Sequence edits in a minibinder directed at a bacterial RNA methyltransferase

The target was ribosomal RNA small subunit methyltransferase E 1 from Borreliella burgdorferi.

Target sequence: MNLMLITFNEFKTGISLNDTRAEHLVKILKLKDNDKFKFGILGEKNIYHCIYKKDKKLFFKKIFKVGESNKLKKLYVLIGMIRPIVAKRIIKELASIGTYKIIFFNTELTEKSYLNSKIFKNNDCEKHLIAGAMQGKITYLPKIKIIKNLKESLKYIQQENFEIKILLEKNSEKNLIDIEQINNAVIIVGPERGFTEKEKQLIAQYNFSPYSISTNTLRTETATIAASIITASKLINM

Starting binder sequence: SDDDDASGFNQMTFEDEDGREVIVIIPRLEGESLEAWRAFIAETRREMIAEGARFLGIRDPFANR

The two are predicted to dock like this:
């Protein structure tokens, strides 16, 4: 872990010694009082070194600005809902990449109860987002949105002007690696069993074009992360 | 005096011997008296100057919160 990420309230009041982040500093890194570590405040651009004080809680005694966070990429990722345990891993990895927004939605070939999972209850996504952001040296979190179905998700993203709209689909004639530099992008990925033909027709009506990334079959998780990294590499930095 | 910092944070800006900007932010800890907090700020400023930094100024980095 190269960056500790905390909320402004945690910065003000300290964090519990039982908190996983505090345990990491003390037990794994074995930092002592007056040792320095990197941290950032959630939603703030600055990255600091900190000298902490350990008492009943872990307090941030003095901080030194040492840099700035990587920015979020102008990339949206629409994901046909998958098993919640796989969604946790995708959320973490997309946060490390610096994805701007992640949208989950039900499809015809997905278990409908997955959107009722505790991961999507108000608080649980945040810890996975924070874990990914700490790994990616980012002080900003992607926004998570749950939308009931494909059509409503497509209507939602239609409010934004995307330079490229990518349907991730194997055996496509176009390869994602070959796209040119772009200002923003949206990727739509189906659940593990894919989209139906009717769903693909609807996606095409919203000006998504199919792209592939590999001649090999990839798991949905792998394809999503790889496509996001490749697309992000084509974004013009701002 | 009456200088209760609105956010409870003090930011000092320095220039090191190489001309690099060094920014030090010192939060007031929960339960820390205003007197103790100000004494720590002053001590920190002296340490930075003794190590060769030039003091450039003070502000509250979180005043707009």
């Amino acid at each position: 872990m190269n960056l500790m990420l905390i909320t402004f309230n945690e910065f003000k009041t300290g964090i519990s010694l039982n908190d996983t982040r505090a345990e990491h500093l003390v037990k794994i890194l074995k930092l002592k009082d007056n040792d320095k570590f990197k941290f950032g405040i959630l939603g703030e651009k600055n990255i600091y070194h900190c000298i902490y004080k350990k008492d009943k809680k872990l307090f941030f005694k003095k901080i030194f600005k040492v840099g700035e966070s990587n920015k979020l990429k102008k990339l949206y990722v629409l994901i046909g809902m998958i098993r919640p345990i796989v969604a946790k891993r995708i959320i973490k990895e997309l946060a490390s990449i610096g994805t701007y927004k992640i949208i989950f939605f039900n499809t015809e070939l997905t278990e409908k109860s997955y959107l009722n999972s505790k991961i999507f209850k108000n608080n649980d996504c945040e810890k996975h987002l924070i874990a990914g952001a700490m790994q990616g040296k980012i002080t900003y979190l992607p926004k998570i949105k749950i939308i009931k179905n494909l059509k409503e998700s497509l209507k939602y993203i239609q409010q934004e002007n995307f330079e490229i709209k990518i349907l991730l689909e194997k055996n496509s004639e176009k390869n994602l690696i070959d796209i040119e530099q772009i200002n923003n992008a949206v990727i739509i990925v189906g659940p593990e069993r894919g989209f139906t033909e009717k769903e693909k027709q609807l996606i095409a009506q919203y000006n998504f074009s199919p792209y592939s990334i590999s001649t090999n079959t990839l798991r949905t998780e792998t394809a999503t992360i790889a496509a996001s990294i490749i697309t992000a590499s084509k974004l013009i930095n701002m | 005096s009456d200088d209760d910092d609105a956010s409870g944070f003090n930011q000092m800006t320095f220039e090191d011997e190489d001309g690099r900007e060094v920014i030090v932010i010192i939060p007031r800890l929960e339960g820390e008296s205003l007197e103790a907090w100000r004494a720590f700020i002053a001590e920190t400023r002296r340490e930075m100057i003794a190590e060769g930094a030039r003091f450039l100024g003070i502000r509250d980095p979180f005043a707009n919160r």

Nothing was measured at the bench; all structures and effects on binding were predicted by a model.

1. Phe40Tyr altered the helix of the starting binder, which had no reliable placement on the target. Introduced into this parent sequence, the edit produced a predicted loss in binding. The mutant could not be placed reliably either, so no contacts explained the loss.

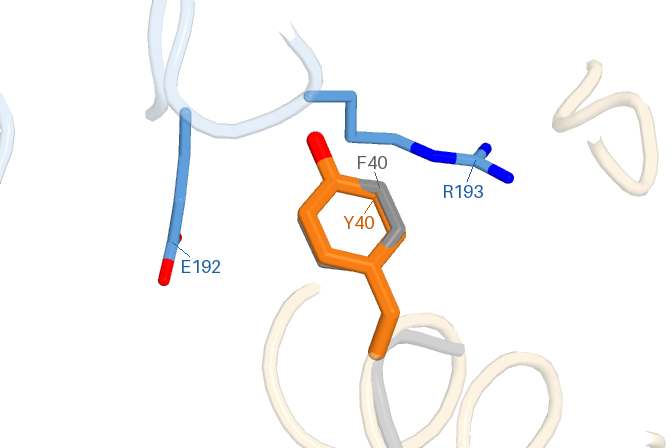
Phe40Tyr near target Glu192 and Arg193, with the old binder overlaid on the new pose (old side chain gray, new orange, target residues blue). These views use one predicted model apiece and draw its polar contacts as dashes; the description keeps to bonds found in a majority of the models.

2. Phe9Tyr+Ile23Met changed the first and second strands, where the old contacts were likewise unknown. When the pair was introduced, the modelled complex was weaker. Its geometry remained uncertain, and neither edit could be singled out.

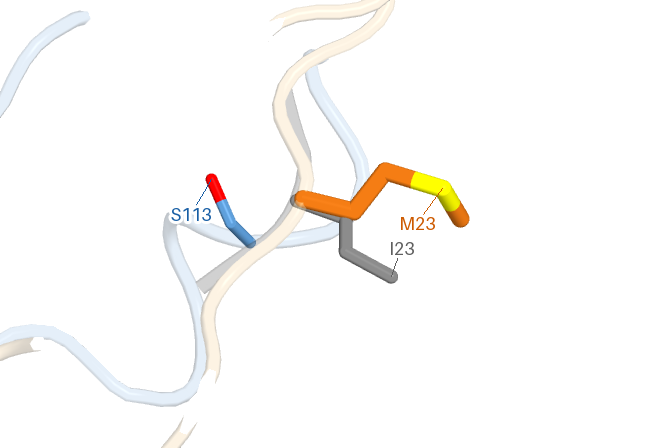
Ile23Met in overlay, with target Ser113.

3. Phe40Tyr+Arg59Ser combined the helix edit with one in the third strand, again in the starting binder. With both edits, affinity was expected to increase, and the mutant became the parent sequence. The binder now took up a defined position, with Tyr40 against target Lys61 and Lys62, while Ser59 made no lasting contact. Removing a positive charge may have eased the approach to this lysine-rich surface.

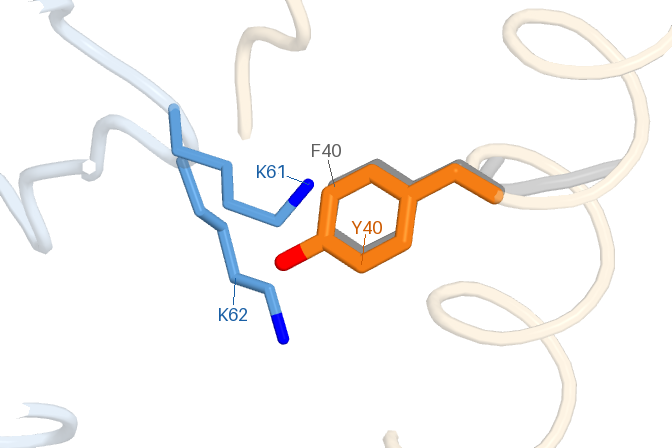
Phe40Tyr with target Lys61 and Lys62.

4. Asp3Glu lengthened a loop residue that had no persistent contact with the target. For the modelled complex, this was a strongly affinity-reducing change. The binder lost its defined position, a result that the contacts did not explain.

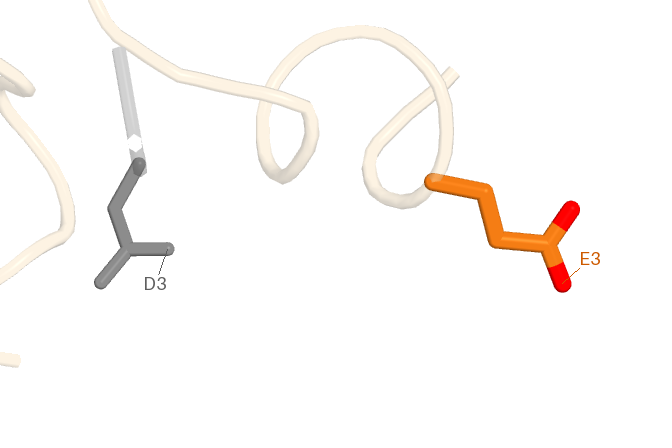
Asp3Glu in overlay, with no target residue close enough to draw.

5. Tyr40Arg replaced the helix ring lying against target Lys61 and Lys62. In the predictions, the edit seemed highly unfavorable to binding. No dependable complex emerged, plausibly because arginine brought a positive charge up to those lysines.

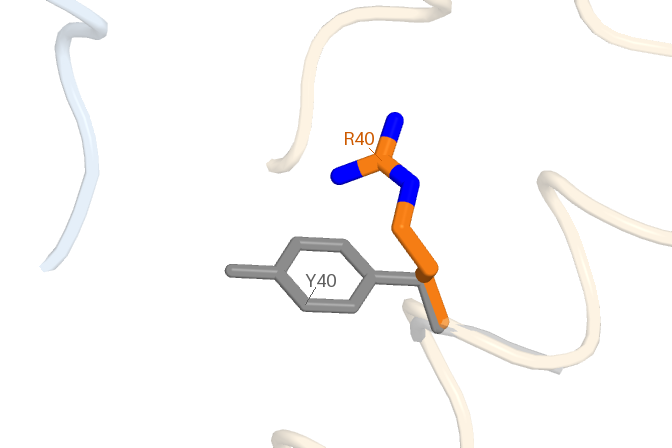
Tyr40Arg in overlay, with no target residue in drawing range.

6. Tyr40Phe removed the hydroxyl from the same ring beside target Lys61 and Lys62. The computed outcome for engagement of the target was essentially no change, and Tyr40 stayed. Phenylalanine rested on the same lysines, suggesting that the ring sufficed. Because this mutant differed from the start only by Arg59Ser, it traced the earlier gain to that edit.

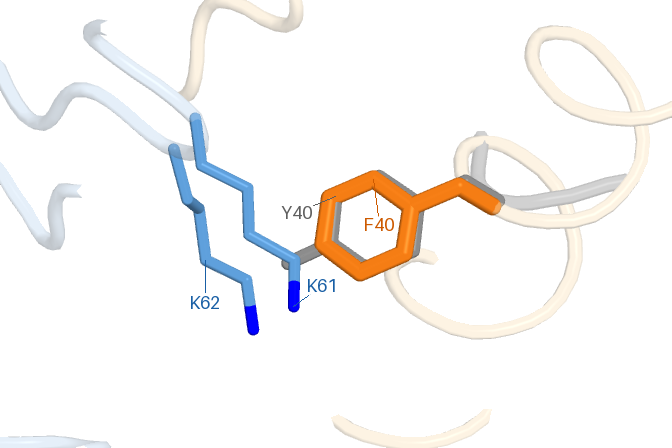
Tyr40Phe with target Lys61 and Lys62.

7. Phe9Trp enlarged a first-strand residue nestled against target Phe8, Phe11 and Lys12. Introduced into the parent sequence, it produced little net change in predicted binding and was not kept. Tryptophan touched the same residues, so this patch apparently accepted either aromatic side chain.

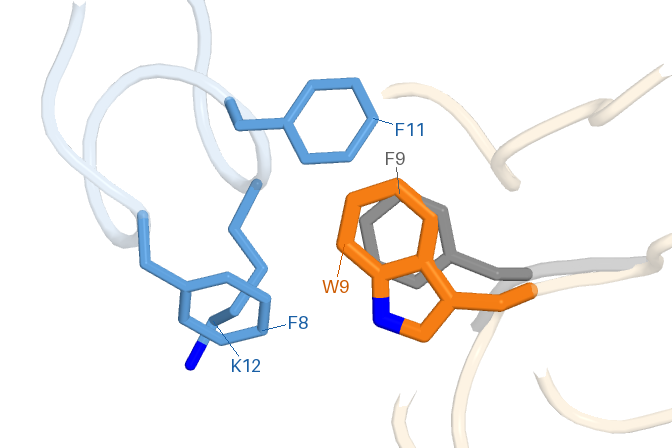
Phe9Trp with target Phe8, Phe11 and Lys12.

8. Gly31Asp placed an acid at a loop position with no regular target partner. When it was introduced, the modelled complex was tighter, and the edit was carried forward. Asp31 made no stable contact in this structure, but binder Thr44 gained a hydrogen bond to target Lys62 as binder Val24 lost touch with that lysine. Attraction to nearby positive charges, such as target Lys56, may have contributed.

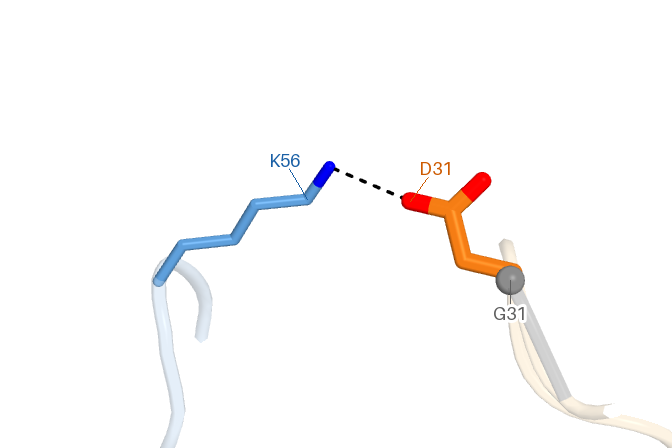
Gly31Asp with target Lys56.

9. Val24Trp enlarged a second-strand residue that leaned on target Phe64. With this edit, affinity was expected to fall sharply. The binder could no longer be placed with confidence, perhaps because the bulky indole did not fit between the strand and the target.

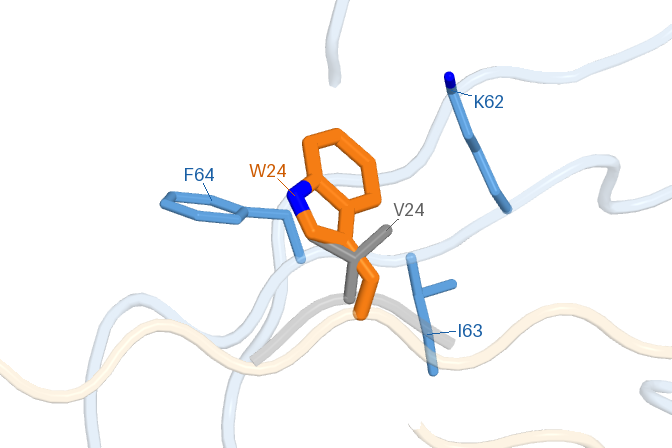
Val24Trp with target Lys62, Ile63 and Phe64.

10. Glu30Pro+Phe62Tyr changed two binder loop residues. Glu30 had formed a salt bridge with target Lys57 and touched Phe59, while binder Phe62 had lain against target Phe8, Phe11 and Ile41. For the modelled complex, the pair was roughly affinity-neutral and was not retained. Pro30 kept the Phe59 contact without the salt bridge, Tyr62 gave up Ile41, and binder Tyr40 lost a hydrogen bond to target Lys62. Packing along the second strand also shifted, so gains and losses may have cancelled.

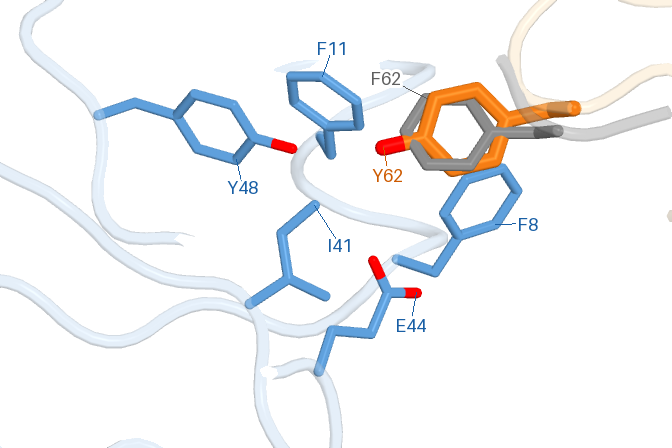
Phe62Tyr with target Phe8, Phe11, Ile41, Glu44 and Tyr48.

11. Leu29Trp enlarged a loop residue resting on target Phe59. Placed in the parent sequence, it seemed inconsequential for predicted binding, and leucine stayed. Tryptophan additionally reached target Lys53 and Lys61, but binder Glu30 lost its hold on target Lys57 and Phe59, and binder Tyr40 its hydrogen bond. These losses probably offset the broader packing.

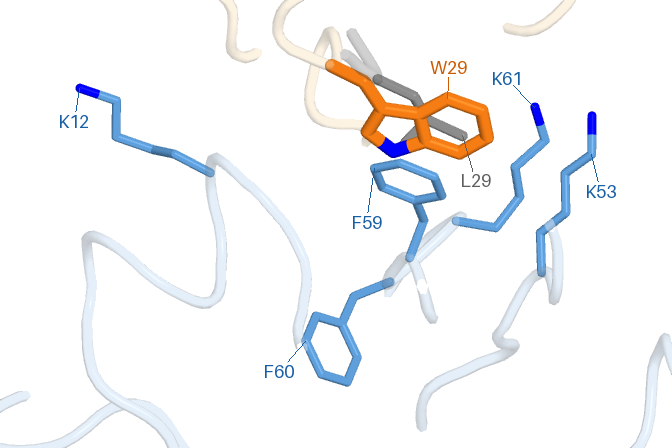
Leu29Trp with target Lys12, Lys53, Phe59, Phe60 and Lys61.

12. Phe62Tyr, now alone, added a hydroxyl to the loop ring touching target Phe8, Phe11 and Ile41. The computed outcome for engagement of the target was an improvement, and the mutant became the parent sequence. Tyr62 stayed on Phe8 but left Phe11 and Ile41 for target Glu44, to which it formed a hydrogen bond. That bond, absent when Glu30Pro accompanied the edit, was the likely source of the gain.

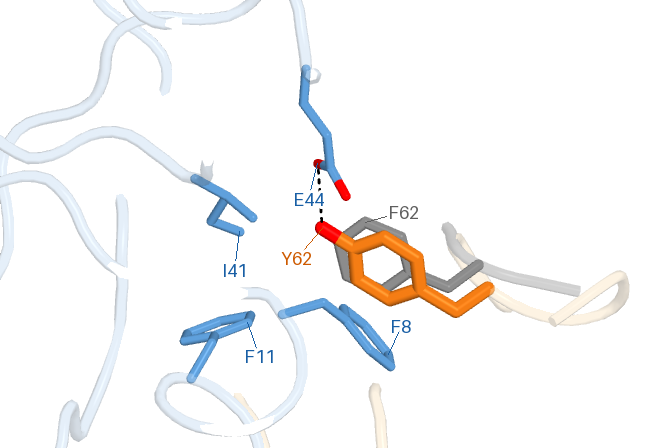
Phe62Tyr with target Phe8, Phe11, Ile41 and Glu44.

13. Tyr40Ser+Tyr62Phe removed the helix ring beside target Lys61 and Lys62, together with the loop hydroxyl bonded to target Glu44. Introduced into the parent sequence, the pair produced a probable loss in predicted binding. Ser40 made no lasting contact, Phe62 returned to target Phe8 and Phe11, and binder Ile25 and Ile26 lost some packing. Undoing the previous gain could have been enough, so the cost of serine remained unclear.

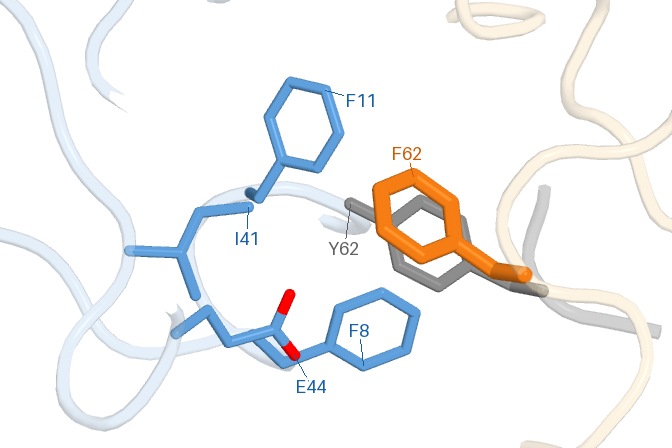
Tyr62Phe with target Phe8, Phe11, Ile41 and Glu44.

14. Arg65Asn shortened the binder's terminal residue, which lay on target Phe8 and formed a salt bridge with Glu44. When it was introduced, the modelled complex was about as tight as before, and arginine was retained. Asn65 only grazed Phe8, and a salt bridge that binder Asp31 had by then formed with target Lys56 also disappeared. The contacts did not explain why these losses cost so little.

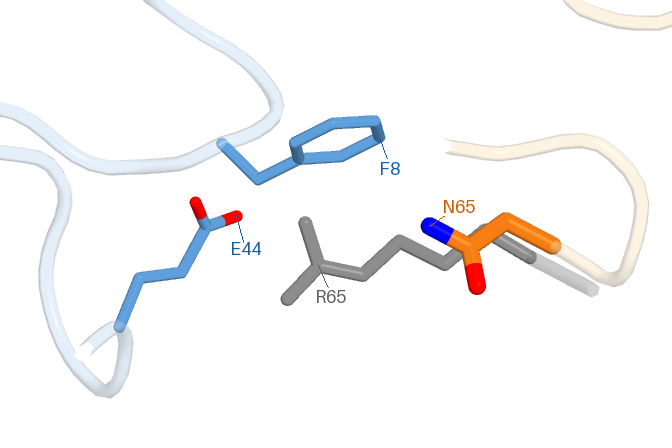
Arg65Asn with target Phe8 and Glu44.

15. Ser1Asp+Asp60Asn changed two loop residues, neither in sustained contact with the target. With these edits, affinity was expected to stay put, and the parent sequence stood. Neither new residue engaged the target, while binder Asp31 lost target Lys56 and approached the like-charged Asp55. The unchanged net charge may have limited the effect.

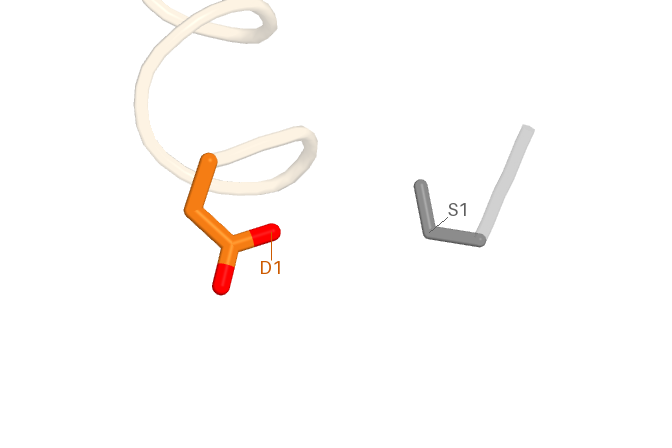
Ser1Asp in overlay, with no target residue near enough to show.

16. Leu29Gln put a polar side chain in place of the loop leucine on target Phe59. For the modelled complex, this was a strongly affinity-reducing change. Gln29 still touched Phe59 and formed a hydrogen bond to the backbone of target Phe60. However, binder Ile25 lost its packing against target Phe11 and Ile63, and binder Ile26 against target Lys62, which probably outweighed the new bond.

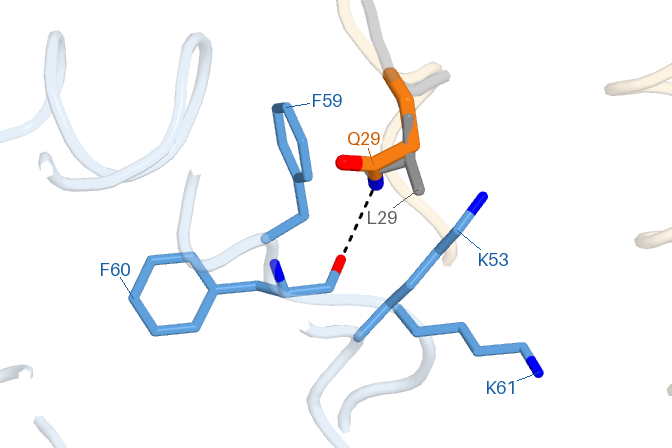
Leu29Gln with target Lys53, Phe59, Phe60 and Lys61.

17. Asp31Gln neutralized the loop acid paired with target Lys56. In the predictions, it seemed very unfavorable to binding. No trustworthy placement remained. This supported a role for negative charge here, although charge alone could not explain the size of the loss, since the binder had been placed successfully with glycine.

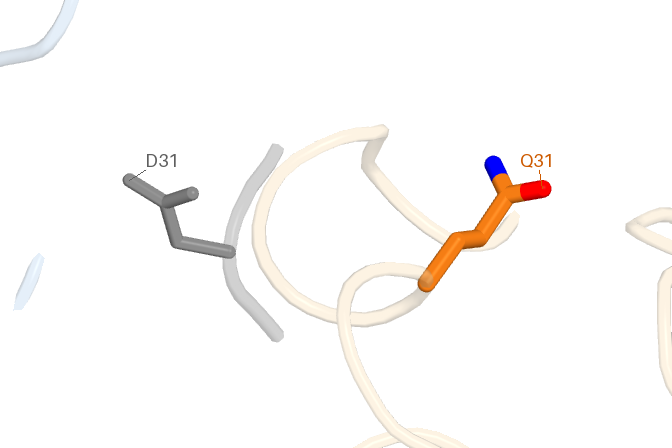
Asp31Gln in overlay, with no target residue close enough to draw.

18. Ile25Gly removed the side chain of a second-strand residue that sat among target Phe11, Tyr48 and Ile63 and shared a backbone hydrogen bond with Ile63. The computed outcome for engagement of the target was a large loss. The binder had no settled position, probably because glycine both emptied a hydrophobic site and loosened the paired strand.

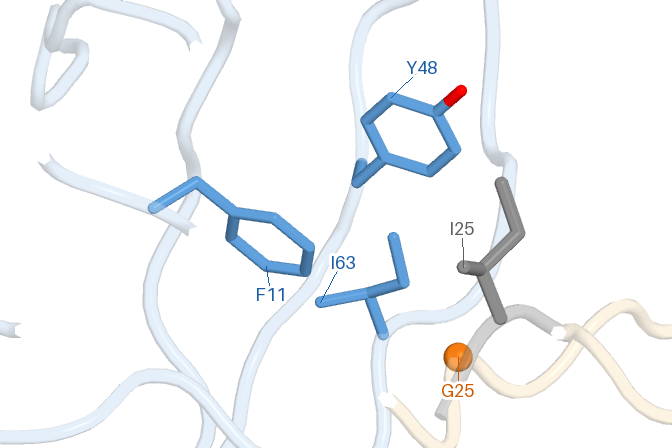
Ile25Gly with target Phe11, Tyr48 and Ile63.

The best design overall was mutant 12, carrying Gly31Asp+Phe40Tyr+Arg59Ser+Phe62Tyr. It was predicted to bind far better than the starting binder, with moderate confidence in its interface.

Final binder sequence: SDDDDASGFNQMTFEDEDGREVIVIIPRLEDESLEAWRAYIAETRREMIAEGARFLGISDPYANR

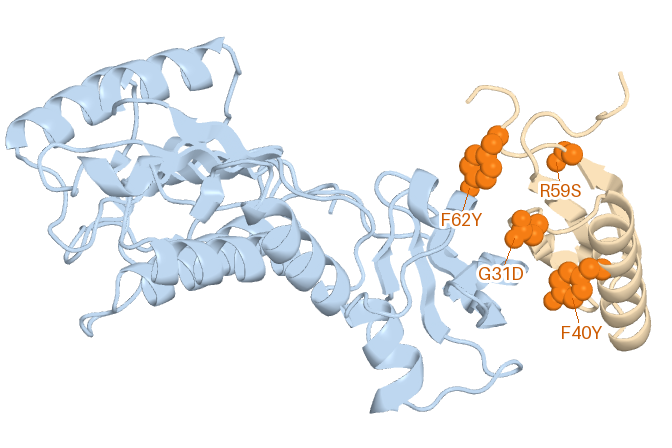
The final complex, with the target pale blue, the binder pale orange and the side chains that differ from the start as orange spheres.

The predictions favored a binder whose second strand paired with a target strand, through backbone hydrogen bonds from Ile23 to target Lys65 and from Ile25 to target Ile63. They favored a substantial hydrophobic side chain at binder position 25, a compact one at 24 against target Phe64, and a nonpolar one at 29 against target Phe59. Aromatic rings suited position 9, beside target Phe8 and Phe11, and position 40, along target Lys61 and Lys62. At binder position 62, a tyrosine able to reach target Glu44 was preferred.

Around this core, binder Glu30, Asp31 and Glu47 met target Lys57, Lys56 and Lys62, respectively, with the clearest evidence for an acid at 31. Serine was favored over arginine at binder position 59, despite making no lasting contact. The predictions argued against arginine at 40, tryptophan at 24, glycine at 25, glutamine at 29 or 31 and, for unexplained reasons, glutamate at 3. An added contact was no guarantee of a predicted gain when neighboring contacts were given up for it.